# Redesigning a nanobody against an MliC family protein

The target is an MliC family protein from Paracoccaceae.

Target sequence: MKRVAALMASGALASGAWAQEPATVPLDYQCENGARFALALDRQDDLIYGAILGRPVLLEHVISGSGARYAERDAADRGGRYELWMKGDEAMLNWTTGEDSLTLLSGCRIVE

Starting nanobody, numbered sequentially along the chain: EVQLVESGGGLVQAGGSLRLSCVASGITISNRFVAWYRQPPGNERDWVATIKDGDPSYADSVKGRFTVSRDNAKNTLYLQMNSLEPEDTATYYCWDFDAPIWGQGTLVTVSS

All structures and binding effects here are computed predictions, and none comes from an experiment.

## 1. D55K and F97L

The binder's D55, in CDR2, grazes target Q44, while F97, in CDR3, rests against target Y49 and L58. The D55K/F97L mutant is predicted to engage the target far less strongly than its parent, the starting nanobody. No reliable pose emerges. Losing the aromatic ring may matter, but the charge reversal could too.

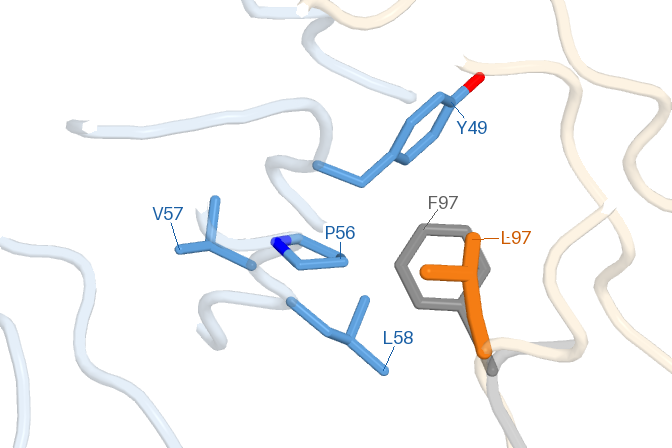
F97L laid onto the parent's pose near Y49, P56, V57 and L58, with the old side chain gray, the new one orange and target residues blue. Here and below, any dashes link polar atoms that lie close in one sampled model; the text goes by what most predictions agree on, which may be fewer bonds.

## 2. F33E

The binder's F33, in CDR1, also leans on target Y49 and L58. Owing to F33E, the modelled complex weakens sharply and has no dependable pose. Glutamate's long, charged side chain is probably a poor partner for these largely nonpolar neighbors.

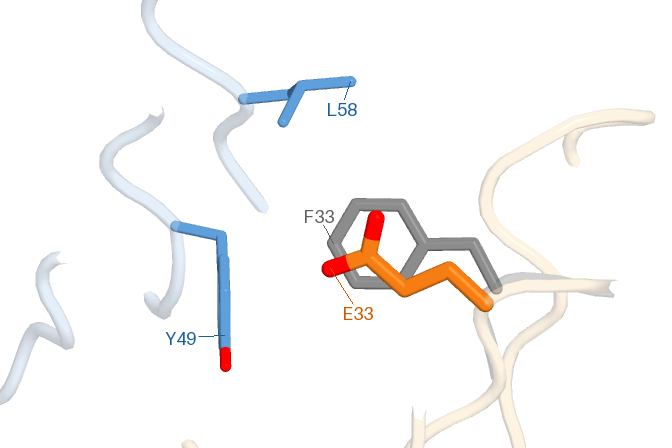
F33E laid onto the parent's pose, beside target Y49 and L58.

## 3. D53E, D55L and F97W

Two CDR2 aspartates change: D53, near the similarly charged target D45, and D55, at the edge of Q44. F97 trades the ring touching Y49 and L58 for a larger one. The prediction is that these replacements greatly weaken binding. The pose becomes uncertain. Tryptophan may be too bulky, though it is not tested alone.

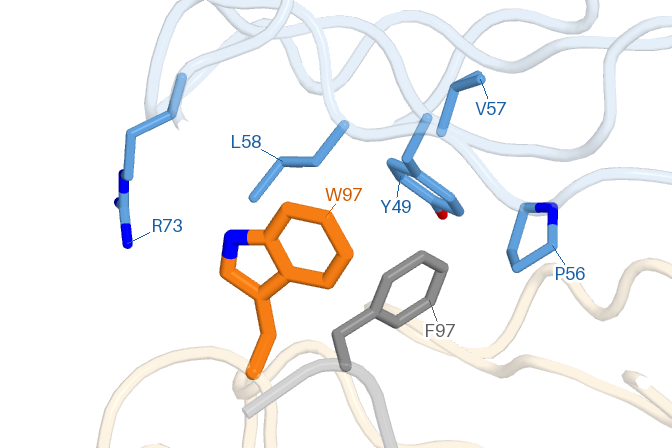
F97W with target Y49, P56, V57, L58 and R73.

## 4. F33M, T50H and Y58F

Binder F33 touches target Y49 and L58, and T50 in CDR2 also meets Y49. The binder's Y58 has no consistent partner. The mutant bearing all three replacements is predicted to underperform the parent badly, with no trustworthy pose. Altering two of Y49's neighbors together may disturb the packing around it.

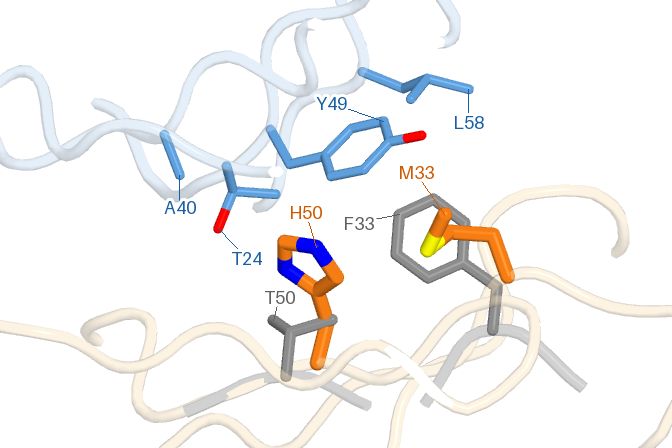
F33M and T50H with target T24, A40, Y49 and L58.

## 5. R32H, F33E and S57K

In CDR1, R32 makes no lasting contact and F33 covers target Y49 and L58. In CDR2, S57 touches target T24 and hydrogen-bonds to Y49. With these replacements in place, the binder is expected to fall far below the parent. It finds no settled pose. F33E alone does the same, so we learn little about the other two.

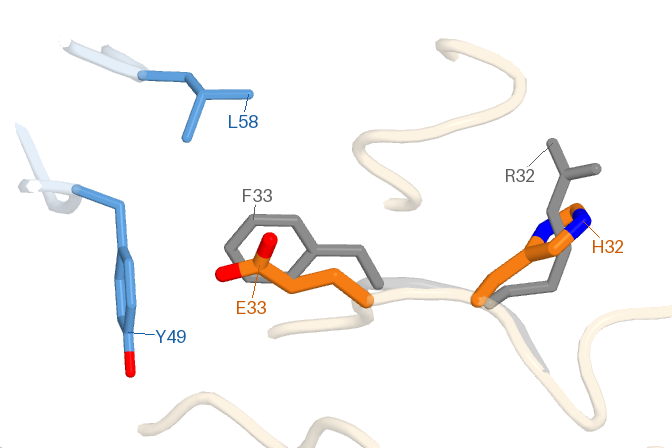
F33E and R32H laid onto the parent's pose, near target Y49 and L58.

## 6. F33I and P100R

Binder F33, against target Y49 and L58, becomes a branched aliphatic residue, and P100, without a steady partner in CDR3, becomes positively charged. This mutant is predicted to engage the target more strongly and becomes the parent.

The pose shifts. I33 keeps the L58 contact, and R100 hydrogen-bonds to the backbone of target D74, despite sitting near positive R55. Binder K52 now lies against target L47 and S57 bonds to D42, while some framework packing is lost and binder D55 approaches negative D45. The new seating may explain the gain, but neither replacement can claim it alone.

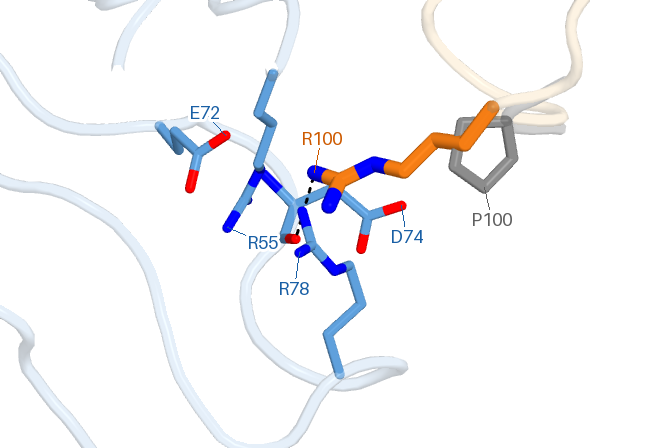
P100R, with the old binder laid onto the new pose, near target R55, E72, D74 and R78.

## 7. K52Q, P56Q and S57W

All three sit in CDR2: K52 lies against target L47, P56 skims E21 and P22, and S57 hydrogen-bonds to D42. Owing to this trio, the computed complex weakens drastically, leaving no credible pose. Removing a positive charge and a small hydrogen-bond donor probably suits this acidic patch poorly.

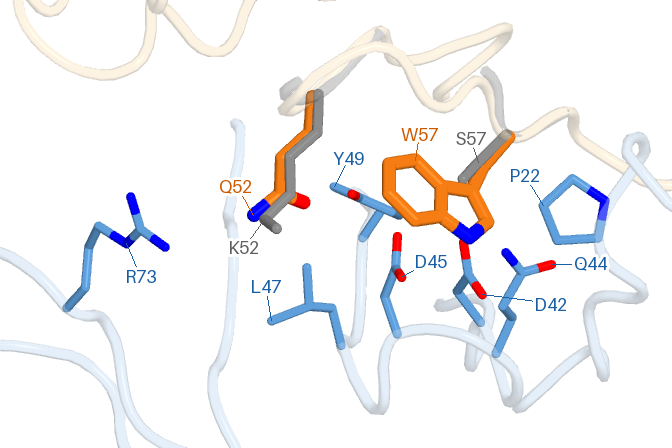
S57W and K52Q laid onto the parent's pose, with target residues including D42, D45, L47 and Y49.

## 8. I33Y

The binder's I33 touches target L58. The prediction is that I33Y leaves binding about unchanged, so the parent stays. Tyrosine reaches L47 and R73 as well as L58, but binder K52 loses its own contact with L47. The gains and losses may simply cancel.

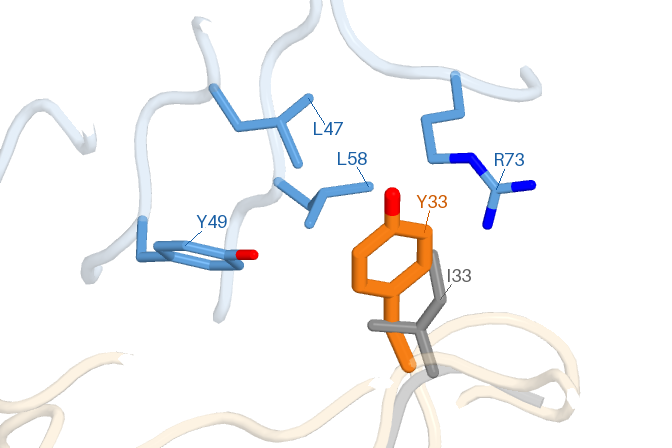
I33Y among target L47, Y49, L58 and R73.

## 9. F97L and R100S

In CDR3, F97 now nestles against target Y49, P56, V57 and L58, and R100 bonds to the D74 backbone. The binder bearing both replacements is predicted to fall well short of the parent. Its pose is unresolved. Both side chains shrink, so lost packing, a lost hydrogen bond or both could be responsible.

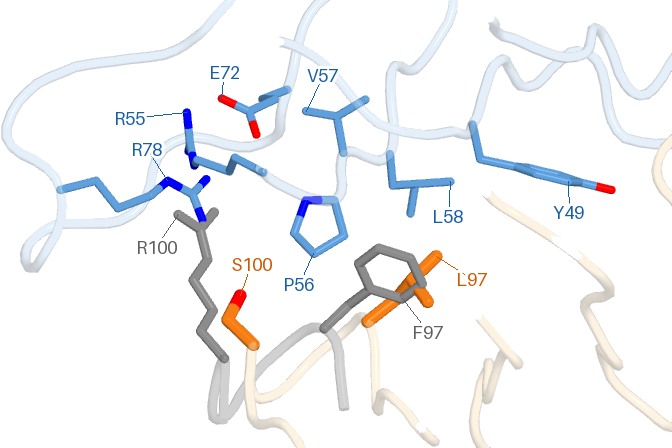
F97L and R100S with target residues including Y49, R55, P56, V57 and L58.

## 10. I33W, T50W and P56L

Binder I33 meets target L58, T50 meets Y49, and P56 brushes E21 and P22. With these replacements in place, the binder is expected to do far worse than the parent. No convincing pose appears. Two tryptophans near Y49 may overcrowd the interface, although the lost proline could also contribute.

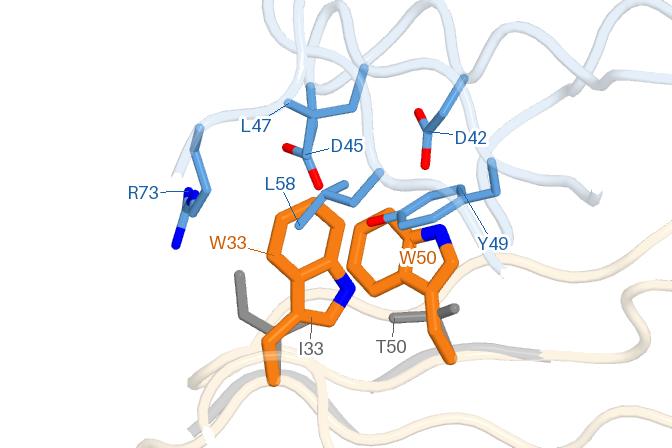
I33W and T50W laid onto the parent's pose, with target residues including L47, Y49, L58 and R73.

## 11. I33Q

Here the binder's contact with target L58 passes from isoleucine to a polar amide. The I33Q mutant is predicted to engage the target less strongly than the parent.

Glutamine still touches L58 and adds hydrogen bonds to Y49 and R73. However, binder K52 leaves target L47, and R100 loses its bond to D74. The new bonds apparently do not repay those losses and the cost of drawing an amide out of water.

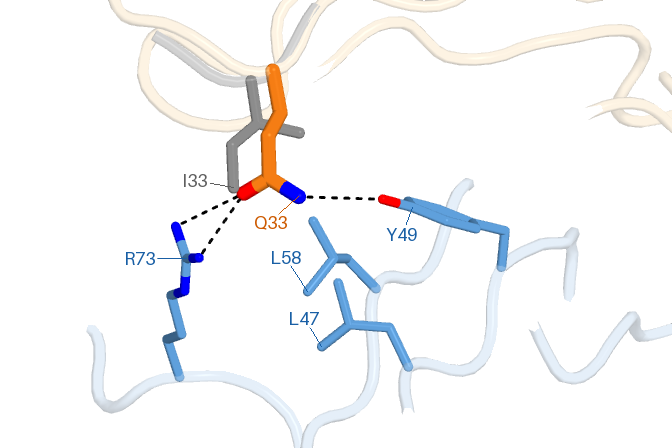
I33Q among target L47, Y49, L58 and R73.

## 12. D55S

The binder's D55 sits close to target D45, another negative charge. Owing to D55S, the modelled complex strengthens, and this mutant becomes the parent. Serine only grazes Q44. Elsewhere, framework E44 regains contact with target G54, while R100 loses its D74 bond. Relief of charge repulsion is the likeliest reason for the gain.

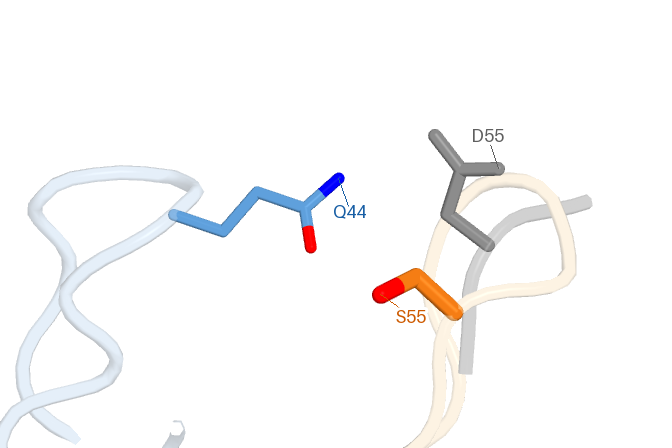
D55S beside target Q44.

## 13. R32H, K52R and D53G

Binder K52 rests on target L47, while R32 and D53 have no regular partners. The prediction is that these replacements strengthen binding, and all three are carried forward.

R52 keeps the L47 contact and forms a salt bridge with target D45, whereas H32 and G53 stay unengaged. Binder S55 also bonds to D45, and R100 pairs with target D77, though framework E44 loses its contacts with L53 and G54. Better charge matching is a plausible explanation, but no single replacement is isolated.

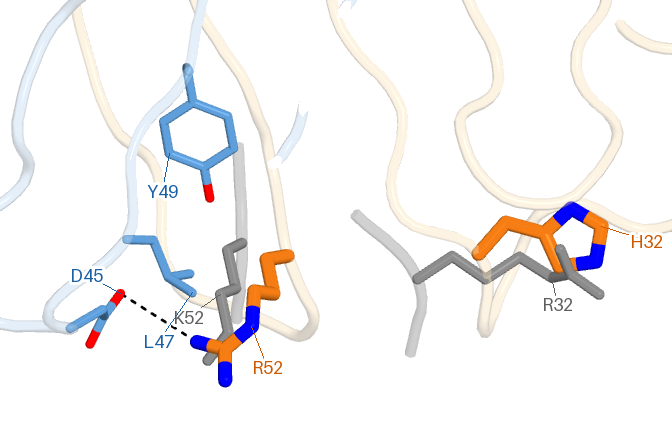
K52R and R32H, with target D45, L47 and Y49.

## 14. F97L

The binder's F97 sits against target Y49, P56, V57 and L58, and its backbone hydrogen-bonds to R73. The binder bearing F97L is predicted to underperform the parent by a wide margin, with no reliable pose. Leucine is hydrophobic too, so the ring's size and flat shape probably matter. This replacement alone could account for the results of mutants 1 and 9.

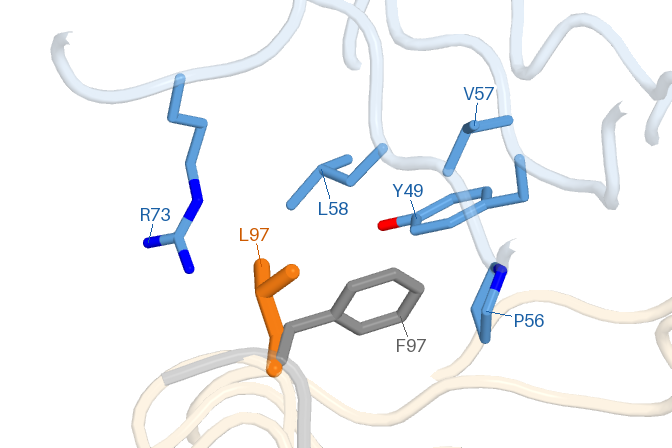
F97L laid onto the parent's pose, among target Y49, P56, V57, L58 and R73.

## 15. I33M and G54D

Binder I33 contacts target L58, and G54 in CDR2 has no stable partner. With I33M and G54D in place, the binder is expected to trail the parent by far.

Methionine touches both Y49 and L58, and D54 finds no partner. Binder S55 and S57 lose their bonds to target D45 and D42, although S57 picks up Y49. Replacing glycine with an acid may unsettle CDR2 beside this negative patch, but methionine could share the blame.

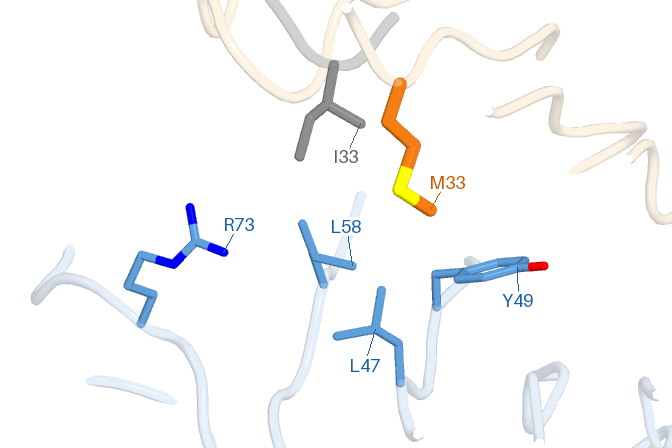
I33M among target L47, Y49, L58 and R73.

## 16. I33D and P56Y

Binder I33 lies against target L58, while the binder's P56 now has no persistent contact. This mutant is predicted to engage the target about as strongly as the parent, which is retained.

D33 still touches L58 and forms a salt bridge with target R73, and Y56 stays unengaged. Binder R52 loses its bridge to D45, so one ion pair may offset the other. Unlike E33 in the starting design, an acid is tolerated in this setting.

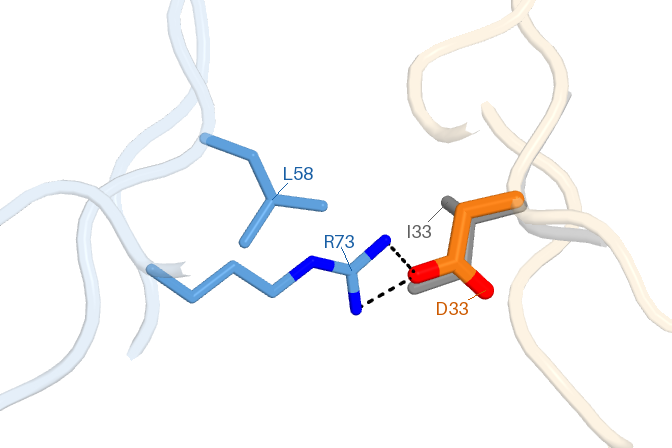
I33D beside target L58 and R73.

## 17. I33F, V34L and R100P

Two positions revert: I33, which touches target L58, and R100, which pairs with D77. V34 in CDR1 has no steady target contact. Owing to these replacements, the computed complex weakens greatly.

F33 touches L58 and R73, L34 makes no lasting contact, and P100 merely skims D77. Binder R52 loses both D45 and L47, and S55 loses D45. Weakened polar contacts in both CDR2 and CDR3 probably explain the drop, though the replacements cannot be separated.

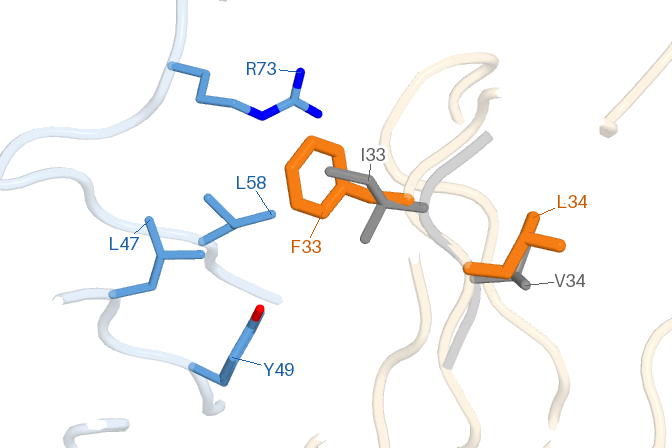
I33F and V34L, with target L47, Y49, L58 and R73.

## What the target wants

The best design is mutant 13, predicted to bind far better than the start. It carries R32H, F33I, K52R, D53G, D55S and P100R.

Final sequence: EVQLVESGGGLVQAGGSLRLSCVASGITISNHIVAWYRQPPGNERDWVATIRGGSPSYADSVKGRFTVSRDNAKNTLYLQMNSLEPEDTATYYCWDFDARIWGQGTLVTVSS

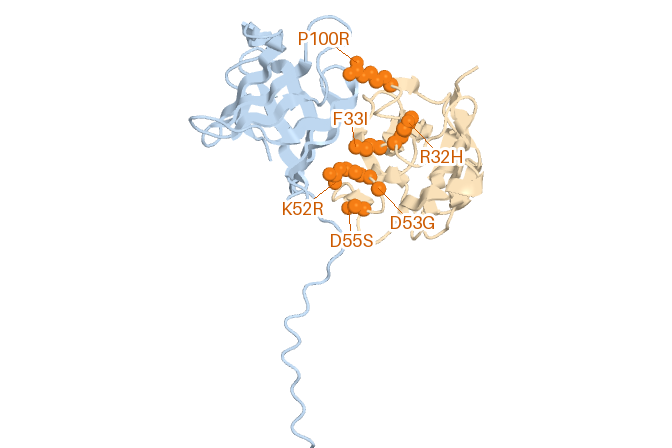
The final complex, with the target pale blue, the binder pale orange and side chains that differ from the start as orange spheres.

The predictions favor a hydrophobic center on the target's strands. Binder F97 covers Y49, P56, V57 and L58, and phenylalanine is the only residue tried there that holds a pose. Binder Y37, W47, W95 and W102, never varied, and T50 complete the packing around target Y49, G50 and P56.

Position 33 is more accommodating. Every residue with a dependable pose there touches target L58, and isoleucine and tyrosine fare about equally. Extra contacts alone bring no predicted gain.

Around this center, the predictions favor complementary charge. R52 and the small, neutral S55 and S57 meet target D45 and D42, while CDR3 pairs D98 with target R73 and R100 with D77.

They argue against leucine at 97, the long polar glutamate or glutamine at 33, and aspartate at 55. Bulky residues at 50 or 57 and an acid at 54 also look risky, though these appear only alongside other replacements.